Antibody mutations against C. elegans vitellogenin-1

A protein surface that mixes nonpolar and charged side chains poses a chemical problem: a binder has to displace water from it while compensating any charge it buries. Here the surface belongs to vitellogenin-1 (vit-1), a yolk protein precursor from Caenorhabditis elegans, and the binder is an antibody Fv. All structures and outcomes below are model predictions, not experimental results.

Target sequence: SVCKVQKNQIRTFDDVLYNTPLTTCYSLIAKDCSEEPTFAVLSKKTEKNSEEMIIKVIRGEQEIVAQLQNEEIRVKVDGKKILSEDYSAHQIERLGESDIVIELPEGEVRFDGYTIKTQLPSYSRKNQLCGLCGNNDDESTNEFYTSDNTETKDIEEFHRSYLLKNEECE

Starting design: VH: EVQLVQSGAEVKKPGSSVKVSCKASGGTFSSYAISWVRQAPGQGLEWMGVIIPIFGKANYAQKFQGRVTITADESTSTAYMELSSLRSEDTAVYYCARDKSYRGTFDYWGQGTLVTVSS VL: NFMLTQPHSVSESPGKTVTISCTRSSGSIASNFVQWYQQRPGSAPTTVIYEDYQRPSGVPDRFSGSIDSSSNSASLTISGLKTEDEADYYCQSYDSSNHYWVFGGGTKLTVL

Computed backbone of the complex, before any changes:
Amino acid sequence: SVCKVQKNQIRTFDDVLYNTPLTTCYSLIAKDCSEEPTFAVLSKKTEKNSEEMIIKVIRGEQEIVAQLQNEEIRVKVDGKKILSEDYSAHQIERLGESDIVIELPEGEVRFDGYTIKTQLPSYSRKNQLCGLCGNNDDESTNEFYTSDNTETKDIEEFHRSYLLKNEECE
Amino acid sequence: EVQLVQSGAEVKKPGSSVKVSCKASGGTFSSYAISWVRQAPGQGLEWMGVIIPIFGKANYAQKFQGRVTITADESTSTAYMELSSLRSEDTAVYYCARDKSYRGTFDYWGQGTLVTVSS
Amino acid sequence: NFMLTQPHSVSESPGKTVTISCTRSSGSIASNFVQWYQQRPGSAPTTVIYEDYQRPSGVPDRFSGSIDSSSNSASLTISGLKTEDEADYYCQSYDSSNHYWVFGGGTKLTVL
Repeated sequence: SVCKVQKNQIRTFDDVLYNTPLTTCYSLIAKDCSEEPTFAVLSKKTEKNSEEMIIKVIRGEQEIVAQLQNEEIRVKVDGKKILSEDYSAHQIERLGESDIVIELPEGEVRFDGYTIKTQLPSYSRKNQLCGLCGNNDDESTNEFYTSDNTETKDIEEFHRSYLLKNEECE
Repeated sequence: EVQLVQSGAEVKKPGSSVKVSCKASGGTFSSYAISWVRQAPGQGLEWMGVIIPIFGKANYAQKFQGRVTITADESTSTAYMELSSLRSEDTAVYYCARDKSYRGTFDYWGQGTLVTVSS
Repeated sequence: NFMLTQPHSVSESPGKTVTISCTRSSGSIASNFVQWYQQRPGSAPTTVIYEDYQRPSGVPDRFSGSIDSSSNSASLTISGLKTEDEADYYCQSYDSSNHYWVFGGGTKLTVL
């Protein structure tokens, strides 16, 4: 199953498409919400009126942040900029000047500055995933759950529950 | 084969209400968005609102907020649009349209329902 | 809210190429996907372009879409123009801030 984020739209793991613009605040895209979380994928816009995004992947104890700068993907691992020849040591693959894949425990995230594709096995983390990408249960008729595990029929309430708002973003 | 069949033309007086139906066949109803779009004589297309049956929620264009109600009955695979407090400028052809992936790609359109508002 | 502005009418001869513009008044045209609809007289609209560039099954490849960020516009191009292409054409995009679908005013294409 694939969740895709681009152009102010999200297509969930369960193939539900909705319009929800990201902000300059991080939003939770997908997370292992089991009792022992293994990964989280977050994203924000670089600027209020931009389609360009910054991605943050938390993988075990590592924090990976990537963004497009000067038509080239720049990657930081735990705050330290790394060069493309070191990507493989961090389970990151460069597919082109502006296109990378970040390995997850049971999947991957592909990112090019404008599109985020999170791919997980269909059998993985059923009903234990949370975030704007939904729960990956192979049912397009499932209802959305907010970050406090409350069922909602309001897409805007759903989106707001995953927004990490602070004083430095809007 | 997916088809959207709408109820027939109606003639209404100012101040009354109209309820137009849109029956879907040949596909999954609950996971697709159904939008309502109208077109006044000689005018362009105007989006009125949408319902996503799986979410059980309708969203409305601000212009119609308070006058339009969009509902769905999953058991009959039918969506409804009711417009109240009708005025002469509400004379239009009303279309329902299915959004295959909620991307604004209305892949199937109903045949349209002419609503005429005259005294 | 933003508006999508189209020319009121365009005309061209059979076999020629026509381009219909769709200019967004505020915010970037690239922020949301653009769709194009064809409406023949007396008929419901049909989709000829979705997601900026994509053609639905059954739409000839002489229909194409494009985005121009410098002019903040989308374009529908019809090459090899046929008399059956005579119709009204509408562009459409999503207004994320107000959660609704914006249509352009429509362009009447006449094939002479």

Binder residues carry H: (heavy chain) or L: (light chain), and target residues have no prefix. Numbering is sequential along each chain, not by an antibody scheme.

Step 1 makes H:Ile54→Thr/H:Ser101→Trp/H:Arg103→Asp in CDR-H2 and CDR-H3 of the starting design, which has no reliable placement on the target. With these mutations, the binder is predicted to bind as poorly as before. There are still no contacts to interpret, and the starting design remains the current lead.

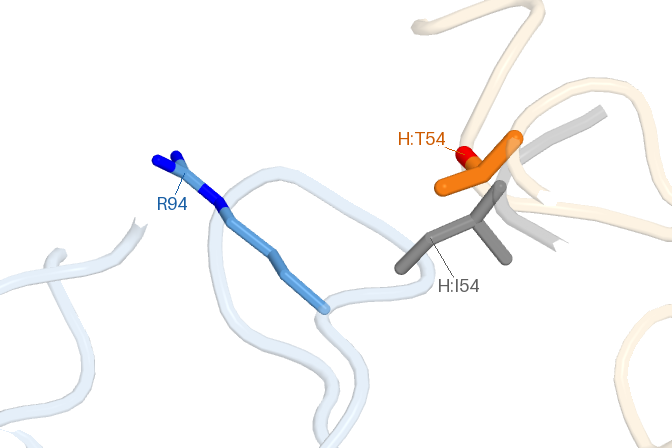
H:Ile54→Thr near Arg94, with the earlier binder overlaid on the new pose, the old side chain gray, the new one orange and the target residue blue. Only one of the repeated predictions is pictured each time, with dashes for its possible hydrogen bonds; only those that persist from model to model count as bonds in the text.

Step 2 makes H:Thr28→Ile/H:Ser31→Thr/H:Asp99→Gly/H:Lys100→Pro/H:Gly104→Thr in CDR-H1 and CDR-H3. Once these are introduced, predicted binding is neither tighter nor weaker, and the pose stays uncertain. The variant nevertheless becomes the current lead, with all five mutations carried forward.

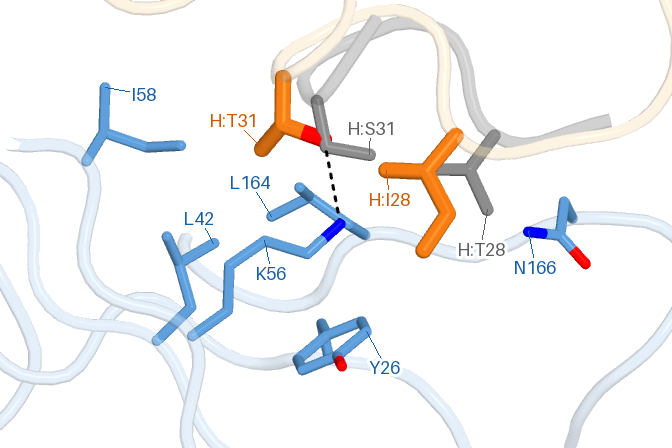
H:Thr28→Ile/H:Ser31→Thr near Tyr26, Leu42 and Leu164, with the earlier binder overlaid on the new pose.

Step 3 makes H:Ile28→Thr/H:Thr31→Tyr/H:Ser101→Gly in the same two loops, which have no defined contacts. The combination is computed to be binding-neutral. It too finds no settled pose and is dropped.

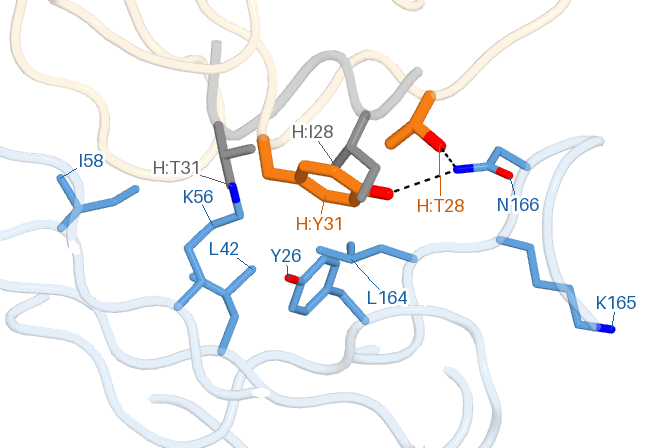
H:Ile28→Thr/H:Thr31→Tyr near Tyr26, Leu42, Lys56 and Leu164.

Step 4 makes H:Ile28→Tyr/H:Thr31→Ile, at CDR-H1 positions without established partners. Predicted affinity turns out far higher, and this becomes the current lead. In a now well-defined pose, H:Tyr28 hydrogen-bonds to the Tyr26 backbone and lies against Tyr26, Leu164 and Asn166. H:Ile31 meets Leu164 and the strand residues Leu42, Lys56 and Ile58. Together they probably anchor the loop by burying nonpolar surface.

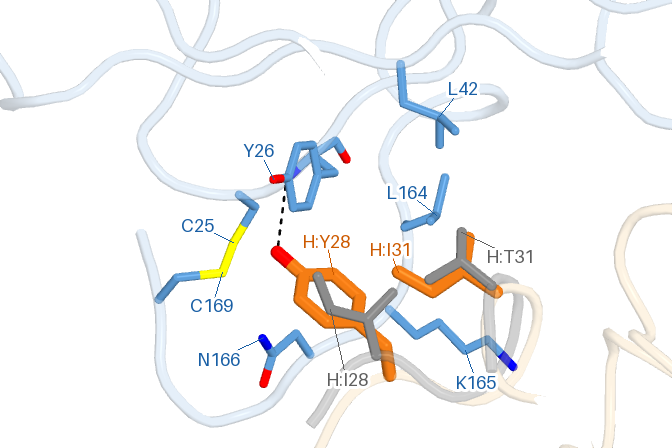
H:Ile28→Tyr/H:Thr31→Ile near Tyr26, Leu42, Leu164 and Asn166.

Step 5 makes H:Tyr28→Thr/H:Ile31→Asn/H:Pro100→Val, replacing both residues around Leu164 and a CDR-H3 proline that grazes Glu63. The binder is expected to grip far more loosely than the current lead, which stays. The defined pose disappears, plausibly because smaller or more polar side chains cover the nonpolar patch poorly, though the proline's loss may contribute.

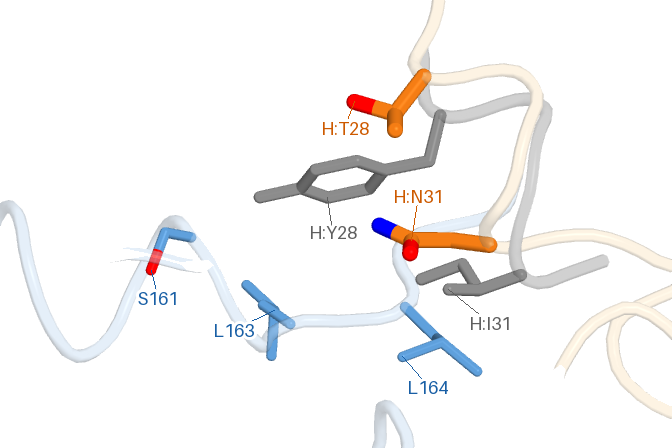
H:Tyr28→Thr/H:Ile31→Asn near Ser161, Leu163 and Leu164, with the earlier binder overlaid on the new pose.

Step 6 makes H:Tyr28→Thr/H:Ser30→Arg/H:Ile31→Asn, changing the same pair and a serine with no lasting contact. This variant is predicted to bind far more loosely and is discarded. The pose is lost even with H:Pro100 intact, which points to the two shared mutations without separating them.

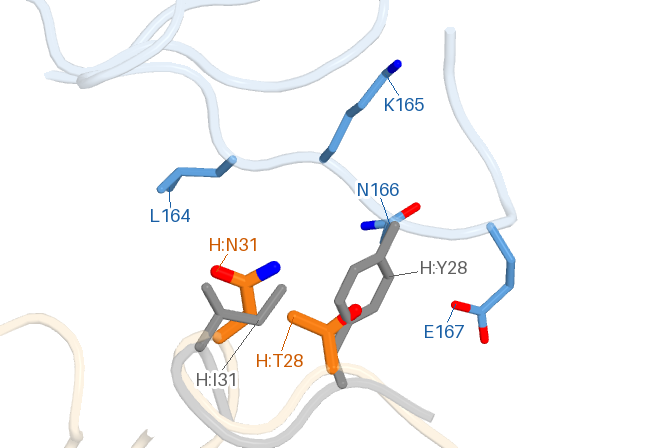
H:Tyr28→Thr/H:Ile31→Asn near Leu164 through Glu167, with the earlier binder overlaid on the new pose.

Step 7 makes H:Tyr28→Thr/H:Ile31→Asp/L:His99→Lys, altering that pair and a CDR-L3 histidine hydrogen-bonded to Glu61. The design becomes a weaker binder in the model and is not kept. A pose survives, with H:Thr28 hydrogen-bonding to Asn166 and H:Asp31 touching Leu164 and forming a salt bridge with Lys56. L:Lys99 merely contacts Glu61, while the bonds from H:Lys57 to Glu36 and H:Ser101 to Asp78 vanish. The new contacts apparently do not repay these losses and the missing ring.

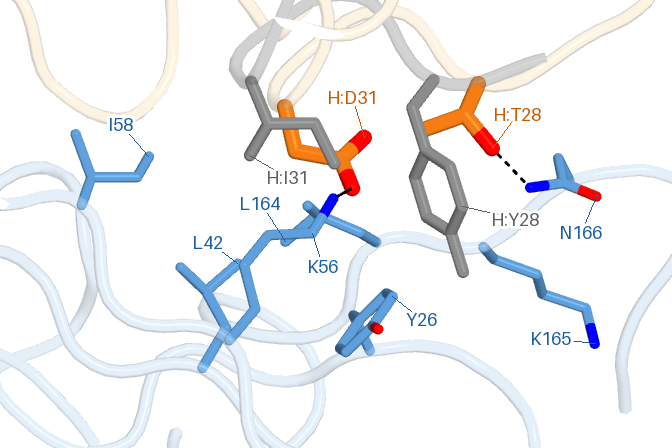
H:Tyr28→Thr/H:Ile31→Asp near Tyr26, Lys56, Leu164 and Asn166.

Step 8 makes H:Ile31→Thr alone, where isoleucine touches Leu42, Lys56, Ile58 and Leu164. It is a predicted loss for binding, so isoleucine stays. Threonine gains a hydrogen bond to Lys56 but loses Leu164, and contacts at Glu61 and Asp78 rearrange. Nonpolar bulk seems worth more here than a polar bond. This variant also differs from the unplaced step 2 design only by H:Tyr28, so the tyrosine evidently helps establish the pose.

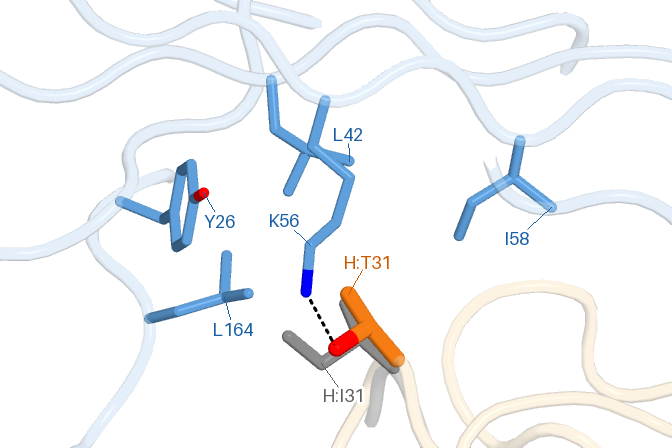
H:Ile31→Thr near Leu42, Lys56, Ile58 and Leu164.

Step 9 makes H:Ala33→Ile/H:Ile52→Arg in CDR-H1 and CDR-H2, where neither residue consistently reaches the target. Computed affinity turns out higher, and both mutations enter the current lead. H:Arg52 rests on Ile58, while H:Ile33 has no partner. H:Ile54 gains contact with Leu42, amid other packing gains and losses. Arginine's reach may extend coverage of the nonpolar patch, but neither mutation is tested alone.

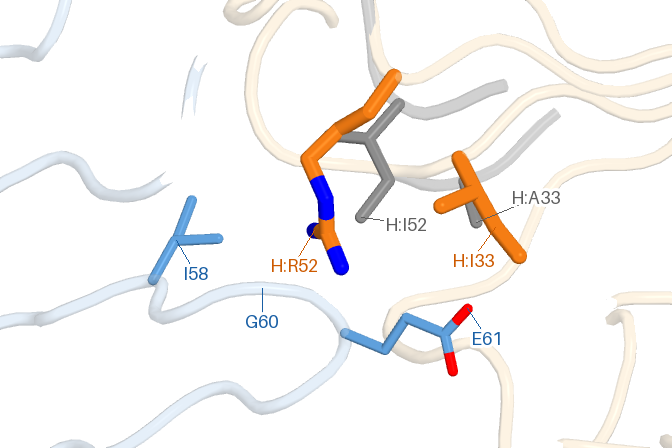
H:Ala33→Ile/H:Ile52→Arg near Ile58, Gly60 and Glu61.

Step 10 makes H:Gly26→His/H:Ile31→Leu in CDR-H1. The glycine backbone hydrogen-bonds to Glu167, and the isoleucine here touches Leu42, Lys56 and Ile58. The binder is expected to grip about as tightly as the current lead, which is retained. H:His26 bonds to Glu168 instead, and H:Leu31 trades Ile58 for Leu164. Both look like even exchanges.

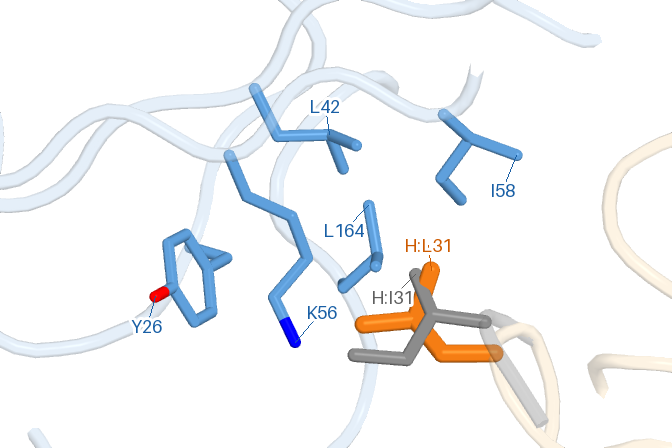
H:Ile31→Leu near Leu42, Lys56, Ile58 and Leu164.

Step 11 makes H:Ser101→Asn/L:Gln54→Glu. The CDR-H3 serine hydrogen-bonds to Asp78, and the CDR-L2 glutamine has no regular partner. This variant is predicted to bind more tightly and becomes the current lead. H:Asn101 stays against Asp78 but bonds to its backbone, while L:Glu54 remains out of steady contact. The longer amide may fit this target loop better, although an indirect effect of the glutamate is possible.

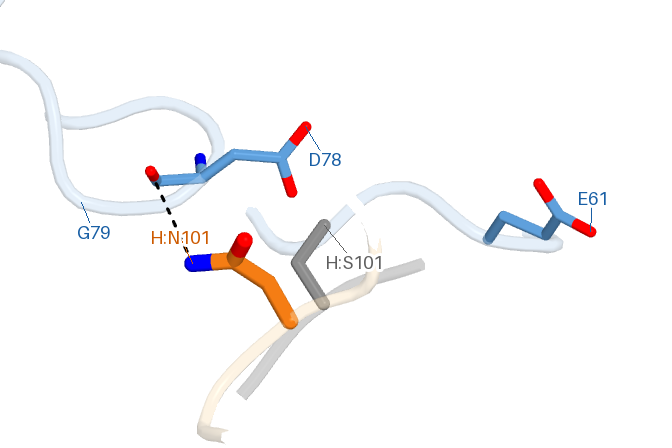
H:Ser101→Asn near Glu61, Asp78 and Gly79.

Step 12 makes L:Phe33→Tyr in CDR-L1, where phenylalanine only brushes Lys80. The modelled binder becomes neither tighter nor weaker, and the mutation is left out. Tyrosine lies against Lys80 and hydrogen-bonds to it, but H:Ile54 leaves Leu42. A bond to a lysine that water can already solvate may add little.

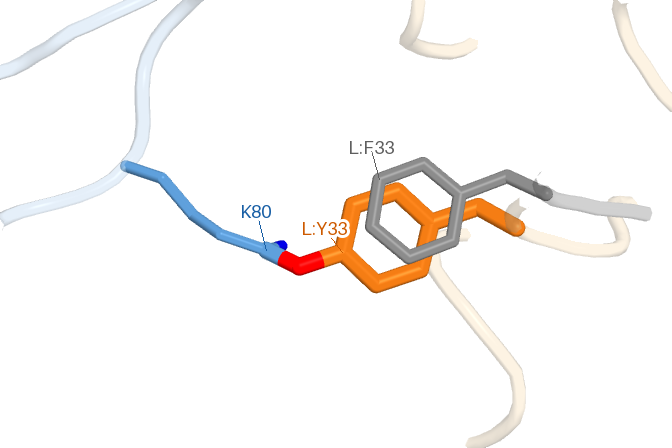
L:Phe33→Tyr near Lys80.

Step 13 makes L:Ser96→Arg at a CDR-L3 position with no persistent contact. It is a computed loss for binding and is rejected. Arginine forms a salt bridge with Glu61, but H:Asn101 loses its bond to the Asp78 backbone, and H:Arg103 comes near the likewise positive Lys80. The disturbance of CDR-H3 probably outweighs the new charge pair.

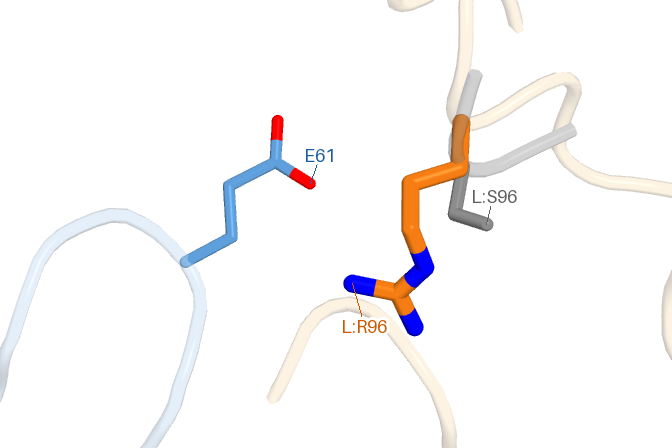
L:Ser96→Arg near Glu61.

Step 14 makes H:Ile33→Val/L:Tyr100→Gly, shrinking CDR-H1 and CDR-L3 residues that lack steady partners. Predicted affinity turns out about unchanged, and the current lead stands. Neither replacement engages the target. H:Arg103 again approaches Lys80, perhaps offset by its new bond to the Val77 backbone and by H:Phe55 touching Gly60.

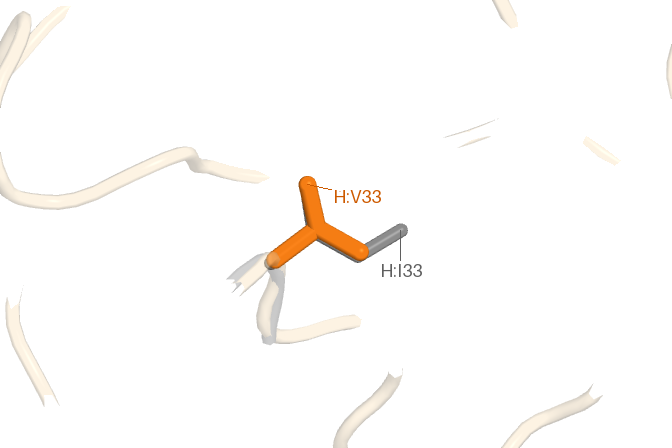
H:Ile33→Val, with no target residue close enough to draw.

Step 15 makes L:Phe33→Tyr/L:Asn98→Leu, changing the ring that skims Lys80 and a CDR-L3 residue without a stable contact. The binder is expected to grip about as tightly as the current lead, and neither mutation is kept. Tyrosine again bonds to Lys80, L:Leu98 finds no partner, and H:Lys57 moves its salt bridge from Glu36 to Glu35, seemingly an equal trade.

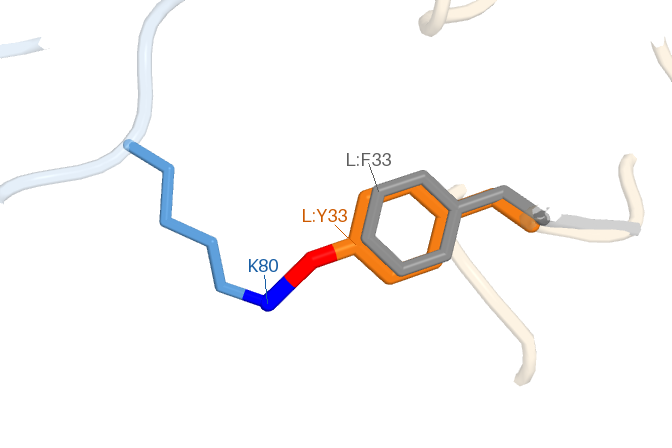
L:Phe33→Tyr beside Lys80.

The best design overall comes from step 11 and carries the mutations accumulated in steps 2, 4, 9 and 11. Its interface is confidently modelled, and its predicted binding is far better than that of the start.

Final design: VH: EVQLVQSGAEVKKPGSSVKVSCKASGGYFSIYIISWVRQAPGQGLEWMGVIRPIFGKANYAQKFQGRVTITADESTSTAYMELSSLRSEDTAVYYCARGPNYRTTFDYWGQGTLVTVSS VL: NFMLTQPHSVSESPGKTVTISCTRSSGSIASNFVQWYQQRPGSAPTTVIYEDYERPSGVPDRFSGSIDSSSNSASLTISGLKTEDEADYYCQSYDSSNHYWVFGGGTKLTVL

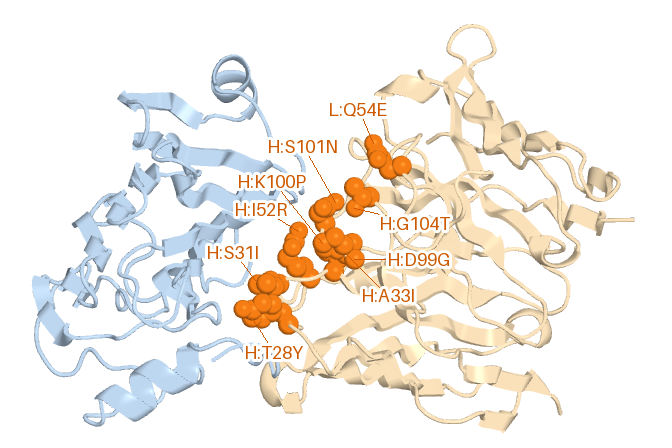
The final complex, with the target pale blue, the binder pale orange and side chains that differ from the start as orange spheres.

The predictions chiefly favor covering this target's nonpolar patch with CDR-H1. H:Tyr28 supplies a ring against Tyr26, Leu164 and Asn166, plus a hydrogen bond to the target backbone. H:Ile31 supplies aliphatic bulk among Leu42, Lys56, Ile58 and Leu164, where leucine also appears tolerated. CDR-H2 continues the cover with the long H:Arg52 on Ile58, H:Ile54 on Leu42, and the aromatic H:Phe55 on Pro37, Phe39, Ala40 and Ile58.

Around that patch, the favored design offers polar partners: H:Asn101 and H:Arg103 for Asp78, H:Lys57 for Glu36, L:Glu51 for Lys80, and H:Tyr102, L:Tyr94 and L:His99 for Glu61. These roles rest on modelled contacts rather than isolated tests. The predictions argue against small polar replacements for H:Tyr28 and H:Ile31, and against arginine in place of L:Ser96. They also give no reason to pursue an extra hydrogen bond or salt bridge at the expense of existing contacts.